Nanobody mutations against an RNA polymerase alpha domain

The target is a DNA-directed RNA polymerase subunit alpha C-terminal domain-containing protein from an unclassified Bradyrhizobium.

Target sequence: MRVEAIQFSDETSLDQIDLPPRLRNALKIEGVETVGEVRNMADADLLSFQNLGAASVRHLRQLFGASRSDQRRKGRGGG

Starting nanobody, numbered sequentially: QVQLQESGGGLVQAGGSLRLSCAASGNTVSNQAYGWYRQAPGKEREFVAAILEGDVTVYADSVKGRFTISRDNAKNTVYLQMNSLKPEDTAVYYCASLDEGYWGQGTQVTVSS

Computed backbone of the complex, before any changes:
């Protein structure tokens, strides 16, 4: 079984994906414009945004894959 | 371990419809994210649709309004209903468990004029 994460380039604009309006708007308000920016933020950083809750952060990770920031901290899952 | 088996592909005339099925085993579909991707010859694999936790759906712009992703928790199956098919939709379609990072083996969809 071959396993591969979702394939978006870091330069992909979030505007090219038909995200749910509330998720798209929450990221836009905070100035997050690309898939790469989402990947560079820890879950804790995203959770600090107004209008982003745990479900929205899970949706971003389901769609765009794991956070590069959180991967640096393996062994600590964050609570 | 999760296994994904796609079915429902085939040859269809432009303007026609197909429904793809992705049967999951080893995990439930009800609380997990699943998606459909496709790859045409000579092209990169591209996102088609996803159904996320809480039944939130996301579509590529090119299929919005024509394709519908859904799931049937009782059958542990994810579906992709494809309407108004165009030759540009010709590709191998892959089901994916987005939370677990597994892909199915793919099913061929060929749309002819």
């Amino acid at each position: 079984m071959r396993v591969e994460a979702i394939q978006f380039s870091d330069e992909t604009s979030l505007d090219q994906i038909d995200l749910p309006p509330r998720l798209r708007n929450a990221l836009k308000i905070e100035g997050v414009e690309t898939v790469g920016e989402v990947r560079n933020m820890a879950d804790a950083d995203l959770l600090s945004f107004q209008n982003l809750g745990a479900a929205s952060v899970r949706h971003l990770r389901q769609l765009f894959g794991a956070s590069r920031s959180d991967q640096r901290r393996k062994g600590r899952g964050g609570g | 371990q999760v296994q994904l088996q796609e079915s429902g592909g085939g040859l269809v005339q432009a303007g026609g419809s197909l429904r793809l099925s992705c049967a999951a085993s080893g995990n439930t579909v009800s609380n997990q994210a699943y998606g459909w991707y496709r790859q045409a010859p000579g092209k990169e694999r591209e996102f088609v649709a996803a159904i996320l936790e809480g039944d939130v759906t996301v579509y590529a712009d090119s299929v919005k309004g024509r394709f519908t992703i859904s799931r049937d928790n009782a059958k542990n199956t994810v579906y992709l209903q494809m309407n108004s098919l165009k030759p540009e939709d010709t590709a191998v379609y892959y089901c994916a468990s987005l939370d677990e990072g597994y892909w199915g083996q793919g099913t061929q969809v060929t749309v002819s004029s």

All structures and binding effects here are computed, not measured.

What happens when the nanobody's Leu52, a CDR2 residue resting against target His59, is mutated to Arg?

Prediction: Binding weakens. The variant cannot be placed reliably on the target. A long, positive side chain probably suits this spot poorly, with target Arg58 nearby.

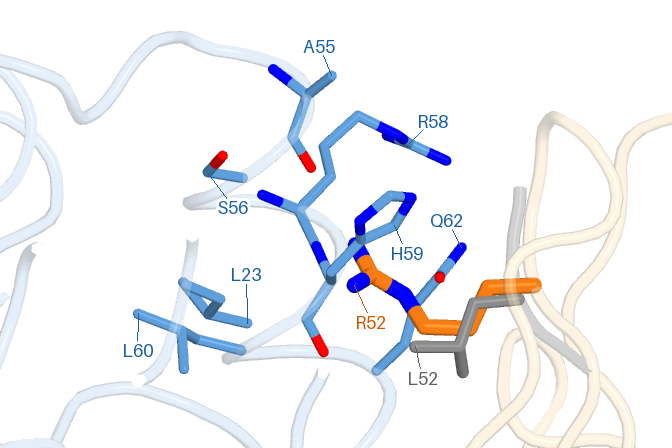
Leu52 to Arg, overlaid on the earlier pose near target Arg58, His59 and Gln62, with the old side chain gray, the new one orange and target residues blue. Throughout, dashed lines are the polar contacts of just the one model drawn; the text goes by what most predictions agree on, which may be fewer bonds.

Val56 in CDR2 also leans on target His59. What does Val56 to Gly do?

Prediction: The mutation is deleterious, and no dependable pose emerges. Glycine removes the side chain and may also loosen the loop.

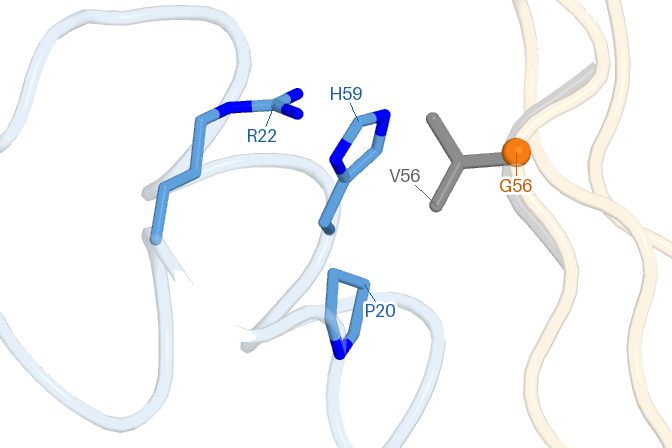
Val56 to Gly, overlaid on the earlier pose beside target Pro20, Arg22 and His59.

How does Leu52 to Ala, shortening the other side chain on target His59, fare?

Prediction: Affinity decreases, and the binding mode becomes uncertain. Alanine is nonpolar but probably too short to cover the histidine ring.

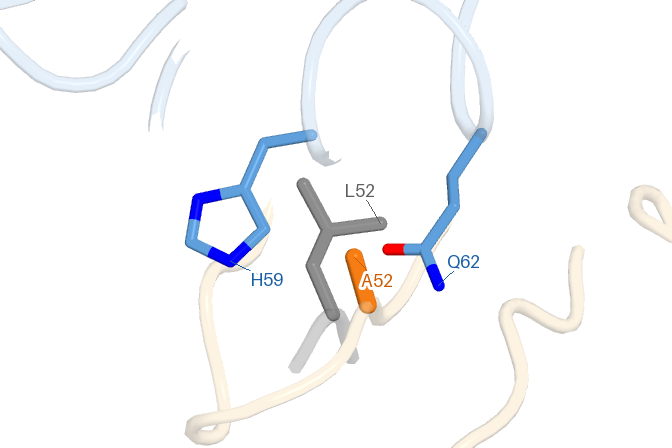
Leu52 to Ala, with target His59 and Gln62.

What about Leu52 to Ser, which offers target His59 a small polar neighbor?

Prediction: It weakens binding, again without a convincing pose. Together, Arg, Ala and Ser suggest that this position needs nonpolar bulk.

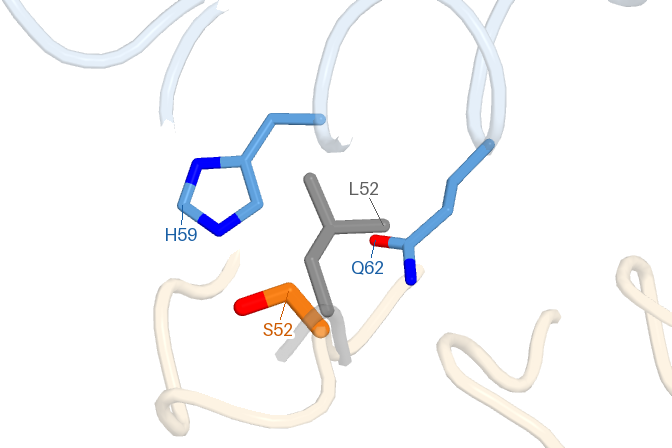
Leu52 to Ser, overlaid on the earlier pose beside target His59 and Gln62.

In CDR2, Val58 contacts target Leu63 and Tyr59 grazes target Asp18. What follows from Val58 to Asn with Tyr59 to Asn?

Prediction: Affinity falls, and the complex is poorly defined. A polar amide against leucine is a plausible cause, but this step cannot separate the two mutations.

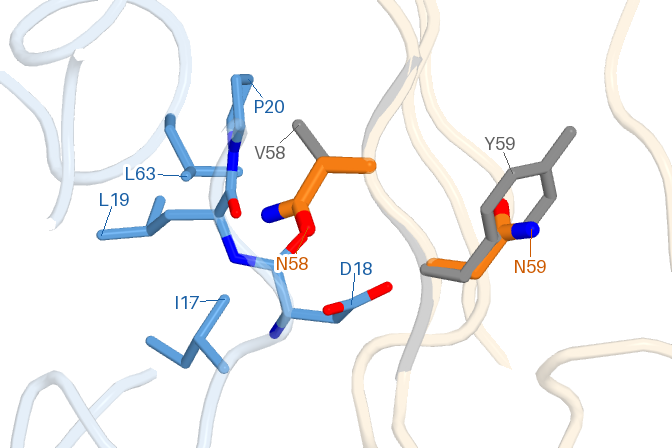
Val58 to Asn and Tyr59 to Asn, overlaid on the earlier pose near target Asp18, Leu19 and Leu63.

CDR2's Thr57 only brushes target Pro20, as Tyr59 does target Asp18. What do Thr57 to Leu and Tyr59 to Ser do together?

Prediction: They strengthen binding, and both are carried forward in the best design so far. Leu57 still just skims Pro20, while Ser59 makes a backbone-to-backbone hydrogen bond with Asp18. The strand may settle closer to that target loop, though neither mutation can be credited alone.

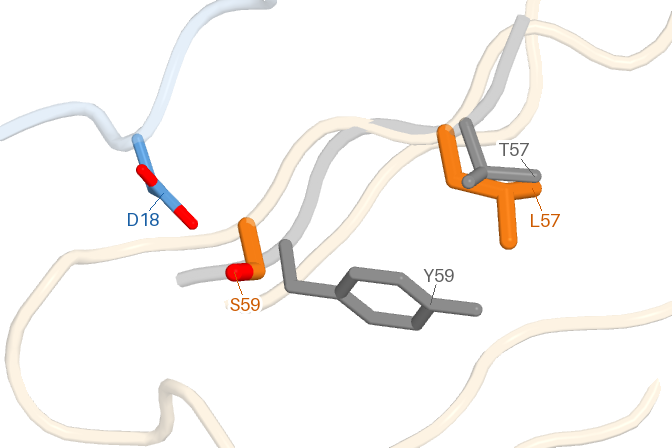
Thr57 to Leu and Tyr59 to Ser, with target Asp18.

Tyr102 in CDR3 lies against target Arg2. How does Tyr102 to Lys compare with the best design so far?

Prediction: Affinity increases, and the mutation is kept. Lys102 gives up Arg2 and makes only glancing contact with target Val3, so the contacts do not explain the gain.

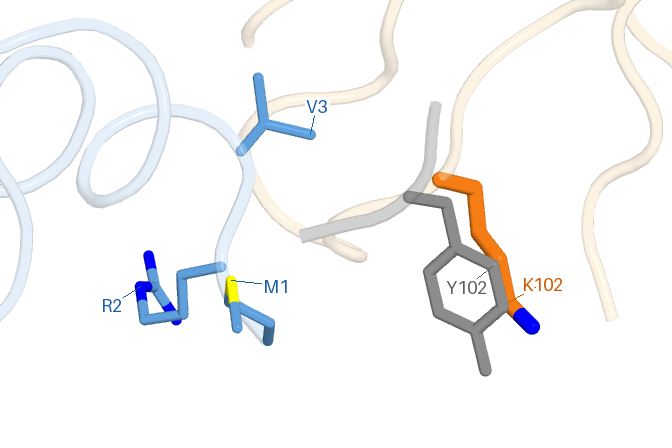
Tyr102 to Lys, with target Met1, Arg2 and Val3.

Val58 now sits against target Leu19 and Leu63. What is the effect of Val58 to Lys?

Prediction: Binding weakens sharply, with no trustworthy pose. Burying a charge against two leucines is likely to be costly. Like the variant containing Asn58, this points to a preference for a hydrophobic side chain.

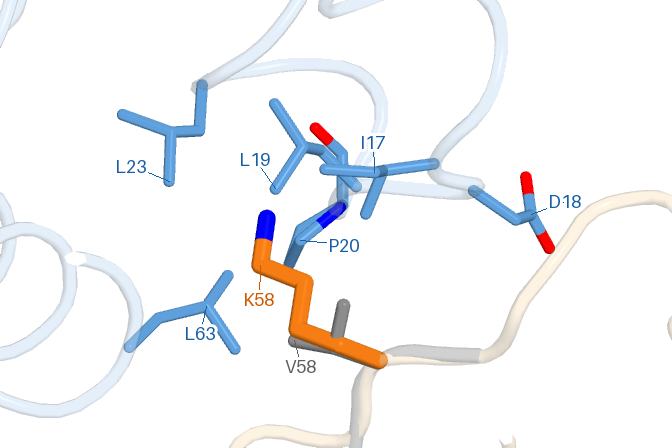
Val58 to Lys, overlaid on the earlier pose near target Leu19, Leu23 and Leu63.

Asp99 in CDR3 hydrogen-bonds to target Gln62. What comes of Asp99 to Lys?

Prediction: The mutation is beneficial and joins the best design so far. Lys99 has no persistent target contact, but the nanobody's Leu52 now reaches Gln62 and its Glu53 gains a hydrogen bond to it. Framework Tyr37 moves from target Gln7 to Ile6. Releasing Gln62 may let it engage CDR2 more fully.

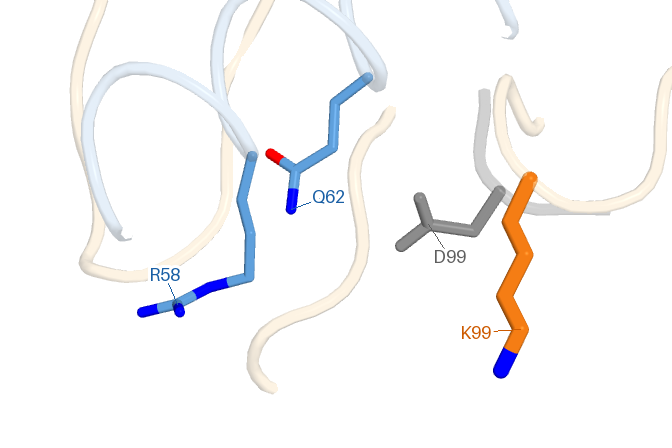
Asp99 to Lys, with target Arg58 and Gln62.

Val56 touches target His59, and Ala96 in CDR3 touches target Ile6. What if Val56 to Ile is paired with Ala96 to Val?

Prediction: Affinity is about unchanged, and neither is kept. Ile56 retains His59 and adds target Pro20, whereas Val96 loses steady contact with the target. The effects may cancel, or both may be small.

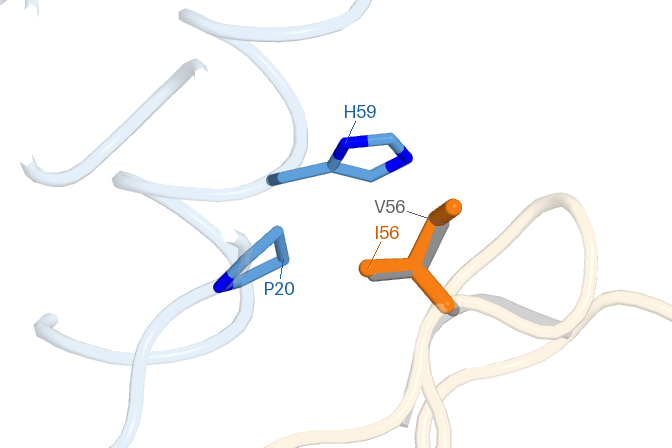
Val56 to Ile, with target Pro20 and His59.

Ala33 in CDR1 rests on target Gln62, and Ser59 bonds to the backbone of target Asp18. How do Ala33 to Thr and Ser59 to Tyr fare?

Prediction: Affinity drops steeply. Thr33 keeps its contact with Gln62 and adds a hydrogen bond, and Tyr59 preserves the backbone bond. However, the nanobody's Leu52 leaves Gln62 and its Glu53 stops packing against target Arg58. Thr33 may crowd Gln62, but the restored tyrosine could also contribute.

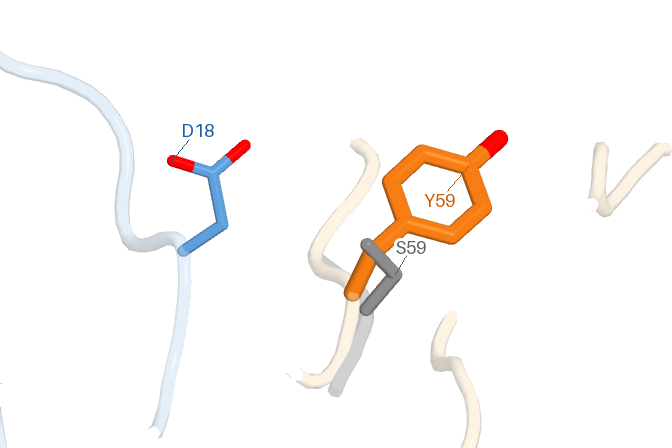
Ser59 to Tyr, with target Asp18.

Leu98 in CDR3 is just within reach of target Gln62. What does Leu98 to Met change?

Prediction: The mutation is neutral and is not adopted. Met98 reaches target Leu63, perhaps merely exchanging one modest contact for another.

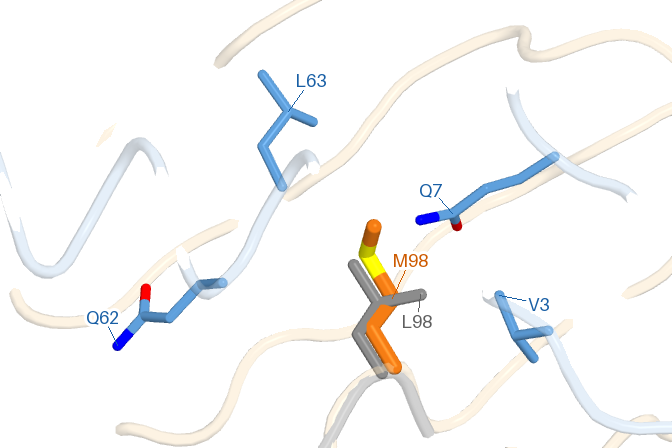
Leu98 to Met, with target Val3, Gln7, Gln62 and Leu63.

What happens to the design with Ser59 to Asn, at the backbone link to target Asp18?

Prediction: Binding stays much the same, so Ser59 remains. The link survives, as expected of a main-chain bond, although the nanobody's Glu53 loses its packing on target Arg58. This tolerance hints that Asn58 caused the loss in the earlier double asparagine variant.

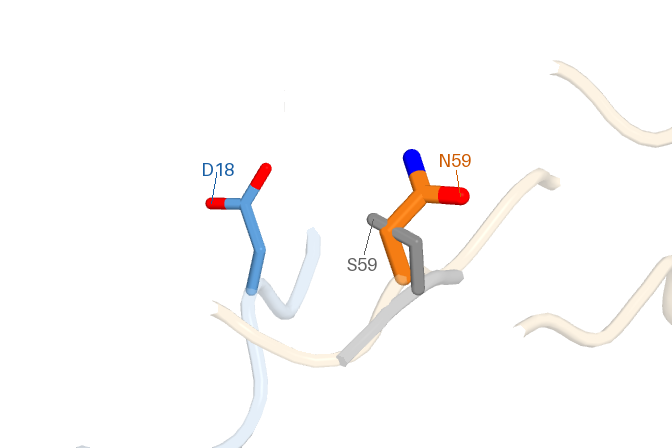
Ser59 to Asn, with target Asp18.

What does Ala33 to His, on its own, do beside target Gln62?

Prediction: It is strongly deleterious. His33 still contacts Gln62, but the nanobody's Tyr37 and Trp103 both come away from target Ile6, and its Glu53 no longer packs against target Arg58. The ring may wedge the surfaces apart, a size effect that would also fit Thr33.

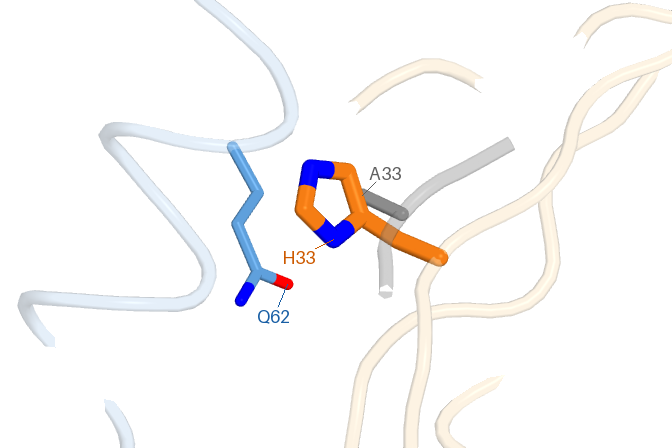
Ala33 to His, with target Gln62.

How does Ser59 to His fare opposite the backbone of target Asp18?

Prediction: Affinity holds roughly level, and serine stays. As with asparagine, the backbone bond persists while the nanobody's Glu53 loses its packing on target Arg58. The side chain at position 59 seems secondary.

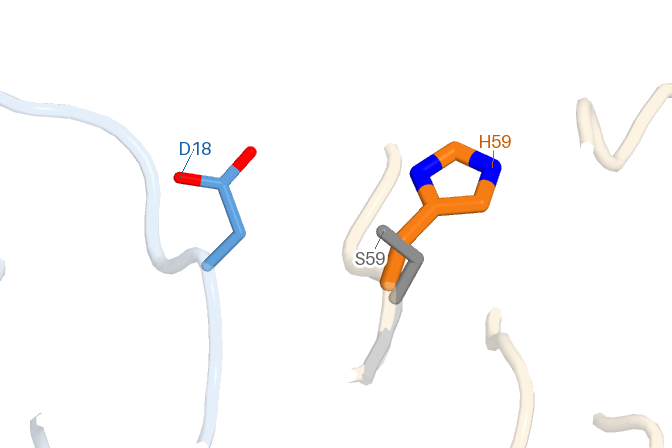
Ser59 to His, with target Asp18.

Ser97 in CDR3 has no lasting contact with the target. What does Ser97 to Gln do?

Prediction: The effect is neutral, and the mutation is left out. Gln97 finds no steady partner either. The nanobody's Tyr37 and Trp103 lose target Ile6, so losing those contacts probably does not by itself explain the result for His33.

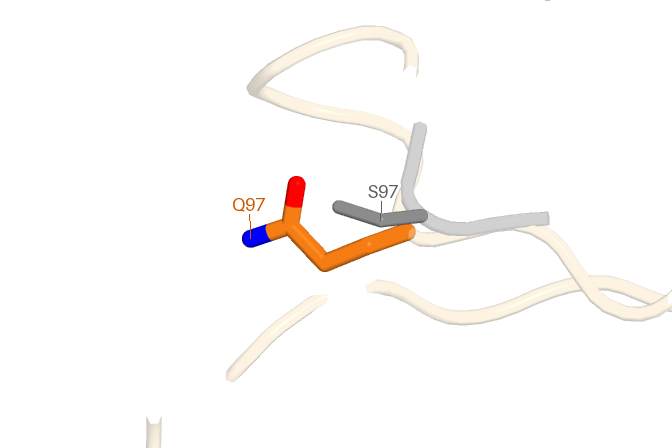
Ser97 to Gln, with no target residue close enough to draw.

The best design overall carries Thr57 to Leu, Tyr59 to Ser, Asp99 to Lys and Tyr102 to Lys. Its predicted affinity is far higher than that of the start, and its modelled interface is moderately confident.

Final sequence: QVQLQESGGGLVQAGGSLRLSCAASGNTVSNQAYGWYRQAPGKEREFVAAILEGDVLVSADSVKGRFTISRDNAKNTVYLQMNSLKPEDTAVYYCASLKEGKWGQGTQVTVSS

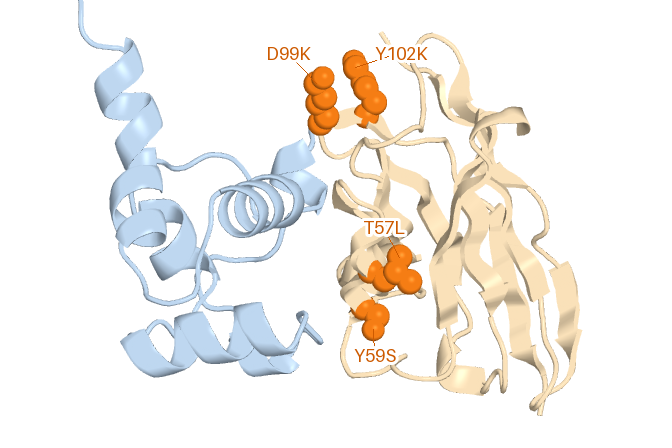
The final complex, with the target pale blue, the nanobody pale orange and the mutated side chains as orange spheres.

What does this target want from a binder?

The predictions favor nonpolar CDR2 side chains along the target helix bearing His59, Gln62 and Leu63: leucine at 52, valine or possibly isoleucine at 56, and valine at 58. They favor a small alanine at 33 beside Gln62, and lysine over the original residues at 99 and 102, although neither lysine makes substantial contact. Position 59 holds target Asp18 through its backbone and, with Leu57 present, accepts Ser, Asn or His.

The model also includes contacts from nanobody residues that were never varied. Glu53 and Lys64 form salt bridges with target Arg58 and Asp18, respectively. Phe47 covers target Phe8 and Leu63, Asp61 bonds to the backbone of target Gln16, and Tyr37 and Trp103 lie against target Ile6.

The predictions argue against shrinking positions 52 or 56, placing polar or charged side chains at 52 or 58, and enlarging position 33.